Mutating a minibinder against Buchnera inorganic pyrophosphatase

The target, inorganic pyrophosphatase from Buchnera aphidicola subsp. Baizongia pistaciae: MTLNTVLSGKNIPEDIYVIIEISAHSNPIKYEVNKDLGLLFVDRFIPVPMFYPCNYGFINKTKSNDGDPLDVLVHTPYPILPGSIIRCKPIGVLNMFDESGEDYKIIAIPHPKVCLEYSSINDICHLSPTLKQQIIHFFKHYKNLENNKWVKIIGWENKKNAEKIILSACEKFHK

The starting binder, 66 residues long: RSAEFNGALRELMRLAYRYFDGLSPQQQKQVADILEEWALEKEGNPGLILREPDRVYREALRKVLQ

The predicted pose of the binder on its target:
């Protein structure tokens, strides 16, 4: 079974599927799905004493400007096993730059059919300020002990902008 | 940080990437660090950065290439 059968979502851009690569609160091992094998590769051990603030993965059948699929952070009540697919709704996006260029991290929560605990969250402004600070802190610093790697945080953008980015990445993949 | 400040830093970084081809990875990091530092120092007047982004970039580059 290859990843070719995994759709980007049930109703793009509001209703997405996220393939999880790295569990929330885990040690900073950068797992990446190998699309040909359908298995996780260990890309590297990130040398900071930090934890991932959320589950981290991607939307299949999307392409960012750098050619890779669009990255997503998923806020959930419990960490999700790597390799899982979870149905989500996007609520915002963190814009940053790194040594490879402009980068977007979509922020999502489980779809109500998966989890009812987040019914009061409809946009990035409804997400806990502490959680938003933890996400920024992680991405601002997680490369600090690696040579010639860096991150410059730009800021948060809302659900509407996240949905535009998702649509654009889907369109780029299919062209 | 304000939405205007975020916009200013974004445009500086996009401008810098257009010229990174001539720089080593260390020089690229040095430029990125300087631009972030200067954006923070000019907090409260991001419109100044947006009006003269090429000038701001050239000053950062000059400092790195000295």

The site consists mainly of target strands and loops. It offers hydrophobic surface at Phe97, Trp150 and Ile154, and charges at Glu102, Lys152 and Glu157. The binder's first helix lies across Ile154 and Phe97, while its second meets Asn148, Trp150 and Lys152. Below, residues numbered up to 66 are the binder's, and all higher numbers are the target's.

The structures are computed, so every effect on binding is a prediction rather than a measurement. Each round mutates the parent, meaning the best design so far.

Round 1. Binder Leu9, in the first helix, rests against target Ile154. What does p.Leu9Phe do? Result: Computed binding goes up slightly, and the variant becomes the parent. Phe9 keeps Ile154 and also reaches Lys152, although Ala32 loses contact with Trp150. The larger ring probably covers more of the target strand.

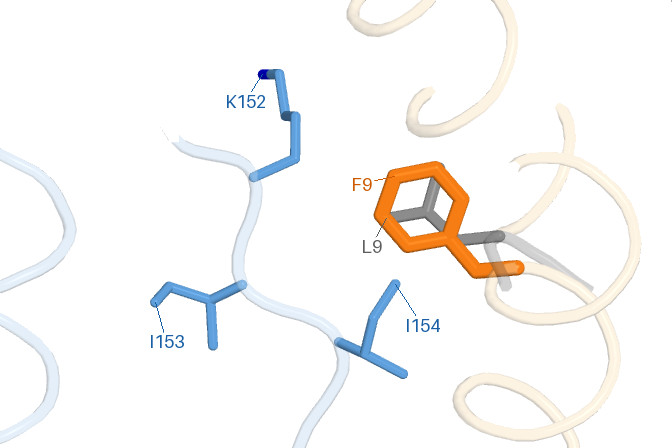
Mutation p.Leu9Phe, with the old side chain gray, the new one orange, and target Lys152, Ile153 and Ile154 blue. Each close-up shows one of several predicted models, with close polar atoms joined by dashes; the discussion ignores those that don't recur across predictions.

Round 2. Ala32, in the second helix, touches target Lys152. How does p.Ala32Trp fare? Result: It underperforms badly in silico and is dropped. Trp32 touches both Trp150 and Lys152, but Phe9 leaves Lys152, and hydrogen bonds from Arg1 and Arg10 disappear. Despite some gains elsewhere, the bulky ring may disturb how the helices sit.

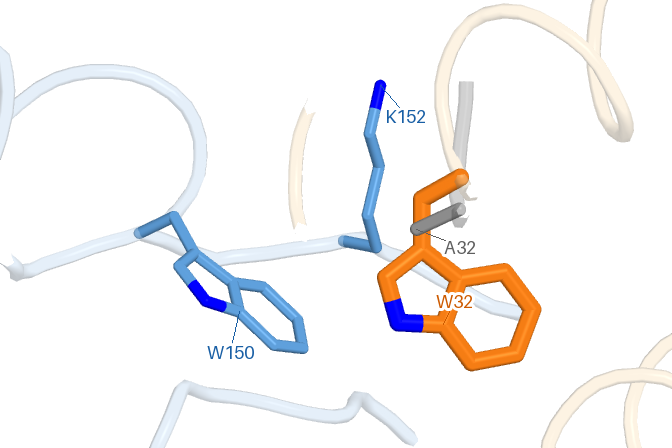
Mutation p.Ala32Trp beside target Trp150 and Lys152.

Round 3. Asn6, in the first helix, lies against target Ile154. What follows from p.Asn6Ser? Result: The design is more likely to bind, by the model, and is carried forward. Ser6 keeps the contact and adds a hydrogen bond to the Ile154 backbone, a plausible source of the gain.

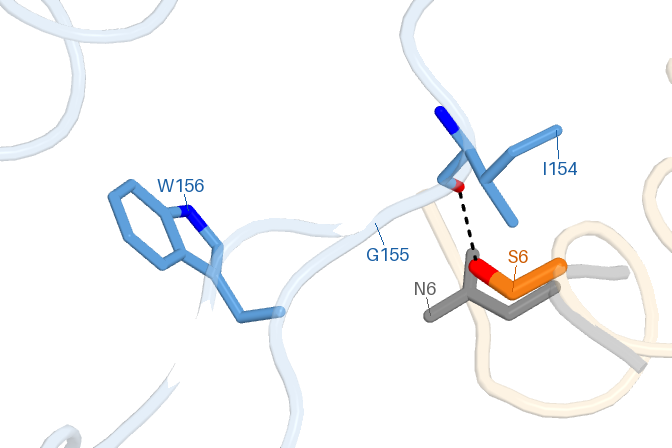
Mutation p.Asn6Ser beside target Ile154, Gly155 and Trp156.

Round 4. Ser6 now touches target Ile154 and hydrogen-bonds to its backbone. What happens with p.Ser6Leu? Result: Computed binding falls sharply, so the parent stays. Leu6 contacts Ile154 and Gly155 but cannot make that bond. Since asparagine also lacked the bond, leucine's branched, nonpolar bulk beside the target backbone may add to the cost.

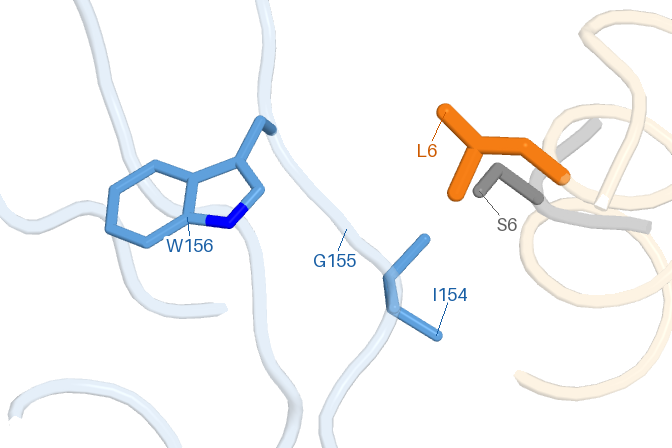
Mutation p.Ser6Leu with target Ile154, Gly155 and Trp156.

Round 5. Ser6 bonds to the backbone of target Ile154, and Phe20, in a binder loop, leans on Trp150. What comes of pairing p.Ser6Asn with p.Phe20Lys? Result: The pair outperforms the parent in silico and replaces it. Asn6 touches Ile154 without the hydrogen bond, and Lys20 has no lasting target contact. Among other shifts, Ala32 regains Trp150 and Glu36 gains a salt bridge to Lys140. Position 6 simply reverts, so the comparison with the round 1 design points to Lys20, which may help indirectly by letting the second helix settle differently.

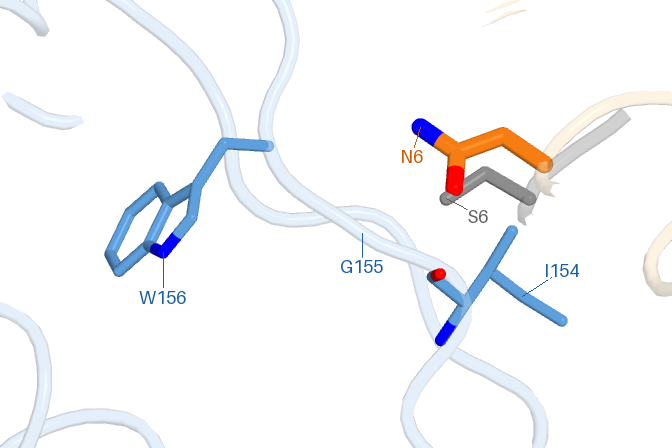
Mutation p.Ser6Asn near target Ile154, Gly155 and Trp156.

Round 6. Phe9 spans target Lys152 and Ile154. How does p.Phe9Val compare? Result: By the model, this variant is far less likely to bind, and it is set aside. Val9 only grazes Ile153 and Ile154, while Met13 loses Trp150 and Ala32 loses Lys152. Valine seems too short for a space that leucine or phenylalanine can fill, and it also suits helices less well.

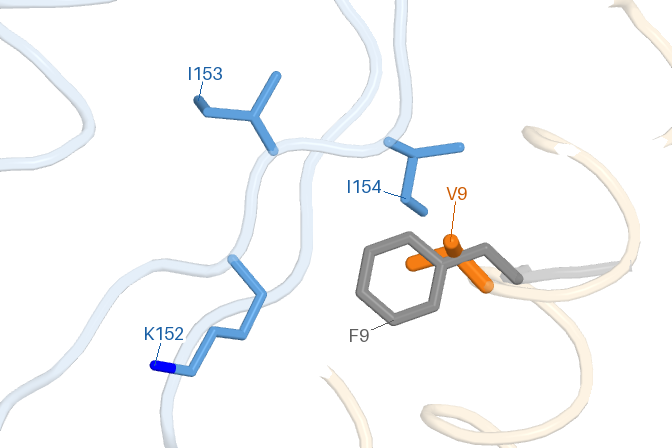
Mutation p.Phe9Val facing target Lys152, Ile153 and Ile154.

Round 7. Arg1, at the binder's tip, brushes target Ile153 and Ile154, and Gln26, in the second helix, just reaches Asn148. What do p.Arg1Leu and p.Gln26Arg do together? Result: Computed binding goes down, and neither is kept. Leu1 makes no persistent contact, and Arg26 only skims Asn148. These marginal contacts do not explain the decline.

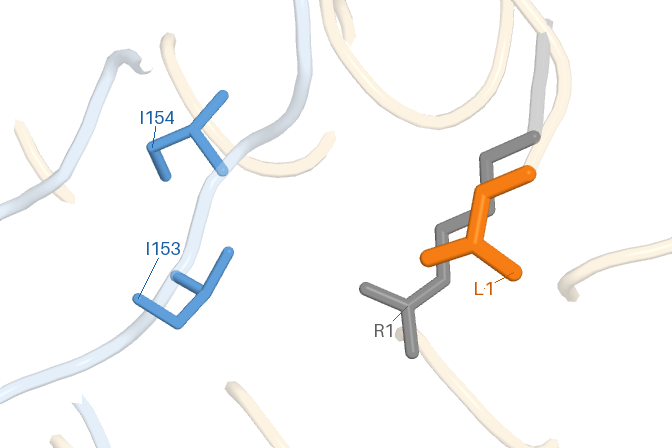
Mutation p.Arg1Leu with target Ile153 and Ile154.

Round 8. In the second helix, Pro25 sits against target Asn148 and Asp33 forms a salt bridge with Lys152. What is the effect of p.Pro25Thr plus p.Asp33Tyr? Result: The variant underperforms by a wide margin in silico and is discarded. Thr25 still meets Asn148, and Tyr33 touches Lys152 without pairing charges. The bridge from Glu36 to Lys140 also goes, though Arg1 and Asn6 gain hydrogen bonds to the target backbone. Lost salt bridges are a plausible cause, but neither mutation is tested alone.

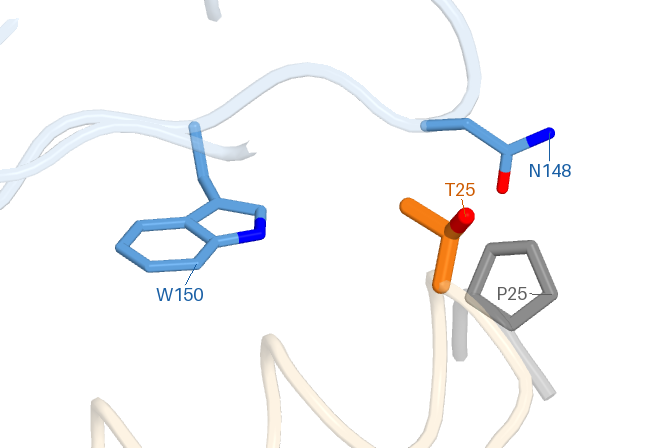
Mutation p.Pro25Thr beside target Asn148 and Trp150.

Round 9. Phe9 contacts target Lys152 and Ile154, whereas Pro53, in the fourth helix, has no regular partner on the target. What about p.Phe9Leu with p.Pro53Leu? Result: Computed binding is essentially unchanged, and the parent stands. Leu9 holds only Ile154, and Leu53 stays out of the interface. Leucine appears adequate at position 9, consistent with the small difference in round 1.

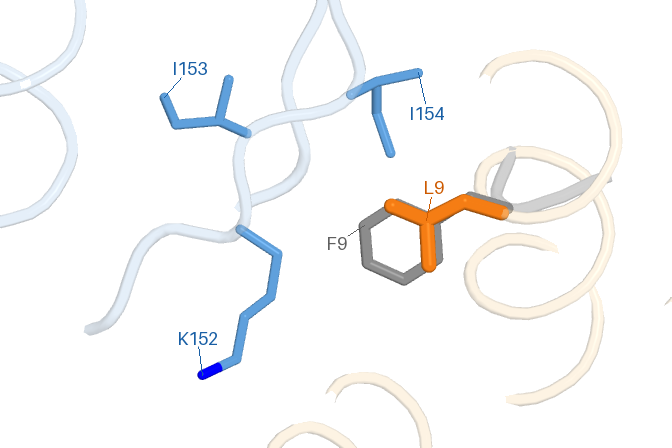
Mutation p.Phe9Leu facing target Lys152, Ile153 and Ile154.

Round 10. In this parent, Ala32 nestles against target Trp150 and Lys152. How does p.Ala32Tyr perform? Result: Binding becomes less likely, by the model, so alanine stays. Tyr32 touches the same pair, but Met13 loses both and Phe9 loses Lys152. As with tryptophan, a large ring here seems to displace neighbouring binder side chains.

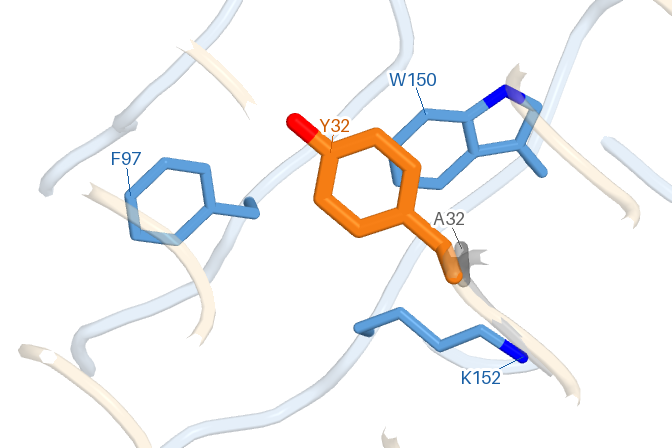
Mutation p.Ala32Tyr with target Phe97, Trp150 and Lys152.

Round 11. Tyr17, in the first helix, lies over target loop residues Ser100 and Gly101 and hydrogen-bonds to the Ser100 backbone. What does p.Tyr17Arg change? Result: It underperforms in silico and is not retained. Arg17 preserves the bond and the Gly101 contact but no longer packs against Ser100, and Glu36 loses its bridge to Lys140. A flat ring probably fits this loop better than a flexible, charged chain.

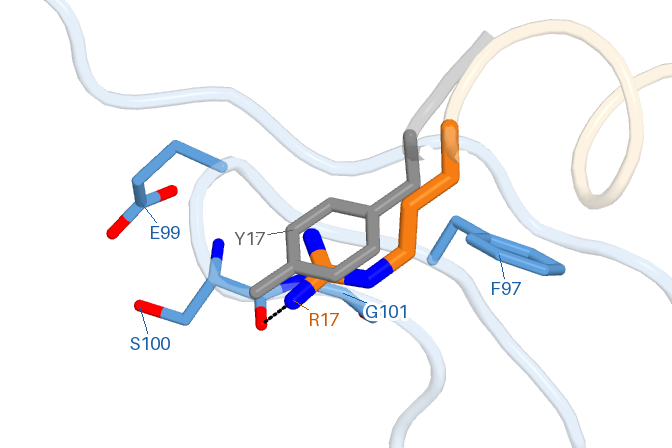
Mutation p.Tyr17Arg near target Phe97, Glu99, Ser100 and Gly101.

Round 12. Arg1 lightly touches target Ile153 and Ile154, while Tyr17 engages Ser100 and Gly101. Where do p.Arg1Trp and p.Tyr17Pro lead? Result: Computed binding drops steeply, leaving the parent in place. Trp1 settles on Ile136 and Ile153, but Pro17 lets go of the loop and Asn6 loses Ile154. Proline may also distort the helix, although the two mutations' effects cannot be separated.

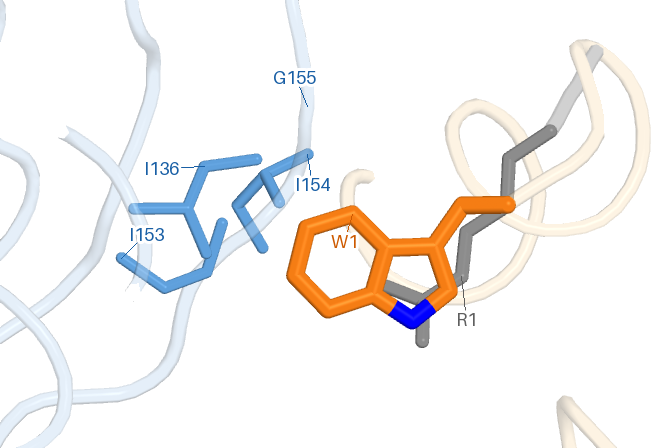
Mutation p.Arg1Trp with target Ile136, Ile153, Ile154 and Gly155.

Round 13. Glu36, in the second helix, forms salt bridges with target Lys140 and Lys152 and lies along the latter. What happens with p.Glu36Trp? Result: The model makes this design much less likely to bind, and it is rejected. Trp36 still touches Lys152, but both bridges vanish, and Met13 loses Trp150 and Lys152. A neutral ring apparently cannot replace a negative charge between these lysines.

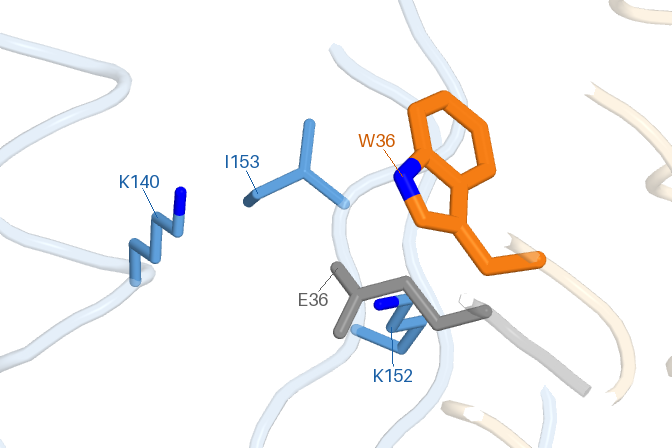
Mutation p.Glu36Trp beside target Lys140, Lys152 and Ile153.

Round 14. Phe9 covers target Lys152 and Ile154, and its neighbour Arg10 pairs with Glu102 and Glu157. How do p.Phe9Leu and p.Arg10Lys fare together? Result: They run about level with the parent in silico and are not adopted. Leu9 retains Ile154, while Lys10 keeps the Glu102 bridge, loses Glu157 and touches Ile154. Preserving hydrophobic bulk and positive charge may be enough here.

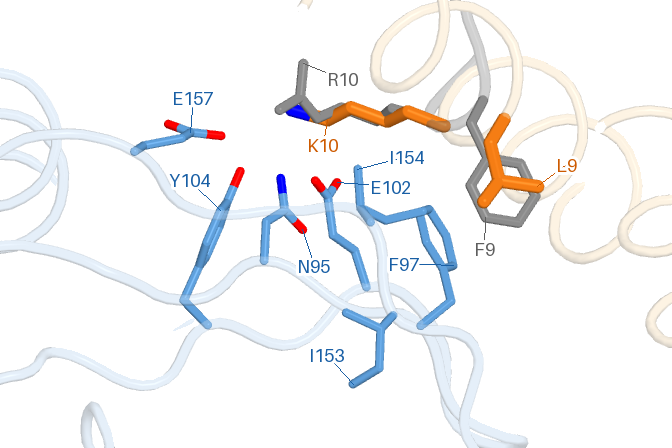
Mutations p.Arg10Lys and p.Phe9Leu amid target residues including Phe97, Glu102, Ile154 and Glu157.

The best design is the parent from round 5. It differs from the start by p.Leu9Phe and p.Phe20Lys, far outperforms it in silico, and has a confidently predicted interface.

Its sequence: RSAEFNGAFRELMRLAYRYKDGLSPQQQKQVADILEEWALEKEGNPGLILREPDRVYREALRKVLQ

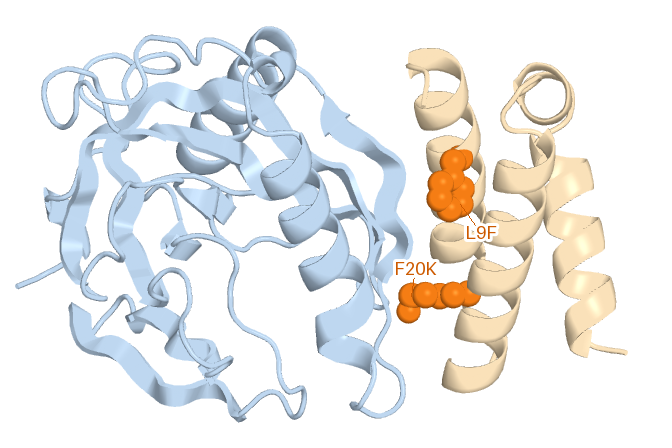
The final complex, with the target pale blue, the binder pale orange and side chains that differ from the start as orange spheres.

What does this target want from a binder? The predictions favor a hydrophobic centre flanked by complementary charges. On the first helix, position 9 calls for phenylalanine or, nearly as good, leucine against target Ile154, and Tyr17 suits the loop at Ser100 and Gly101. Met13 covers Phe97, Trp150 and Lys152, and Arg14 pairs with Glu102, though neither is varied. Arginine, or apparently lysine, at position 10 matches the target's nearby acidic residues. Position 6 prefers a small polar side chain: serine beats asparagine in the direct comparison, but is untested alongside Lys20.

On the second helix, the predictions favor a small Ala32 and acidic residues facing the target's lysines: Glu36 toward Lys140 and Lys152 and, less certainly, Asp33 toward Lys152. Loop position 20 does better with lysine than phenylalanine, even without a lasting contact. The choices to avoid are large rings at 32, leucine at 6, valine at 9, arginine or probably proline at 17, and aromatic residues in place of those acids.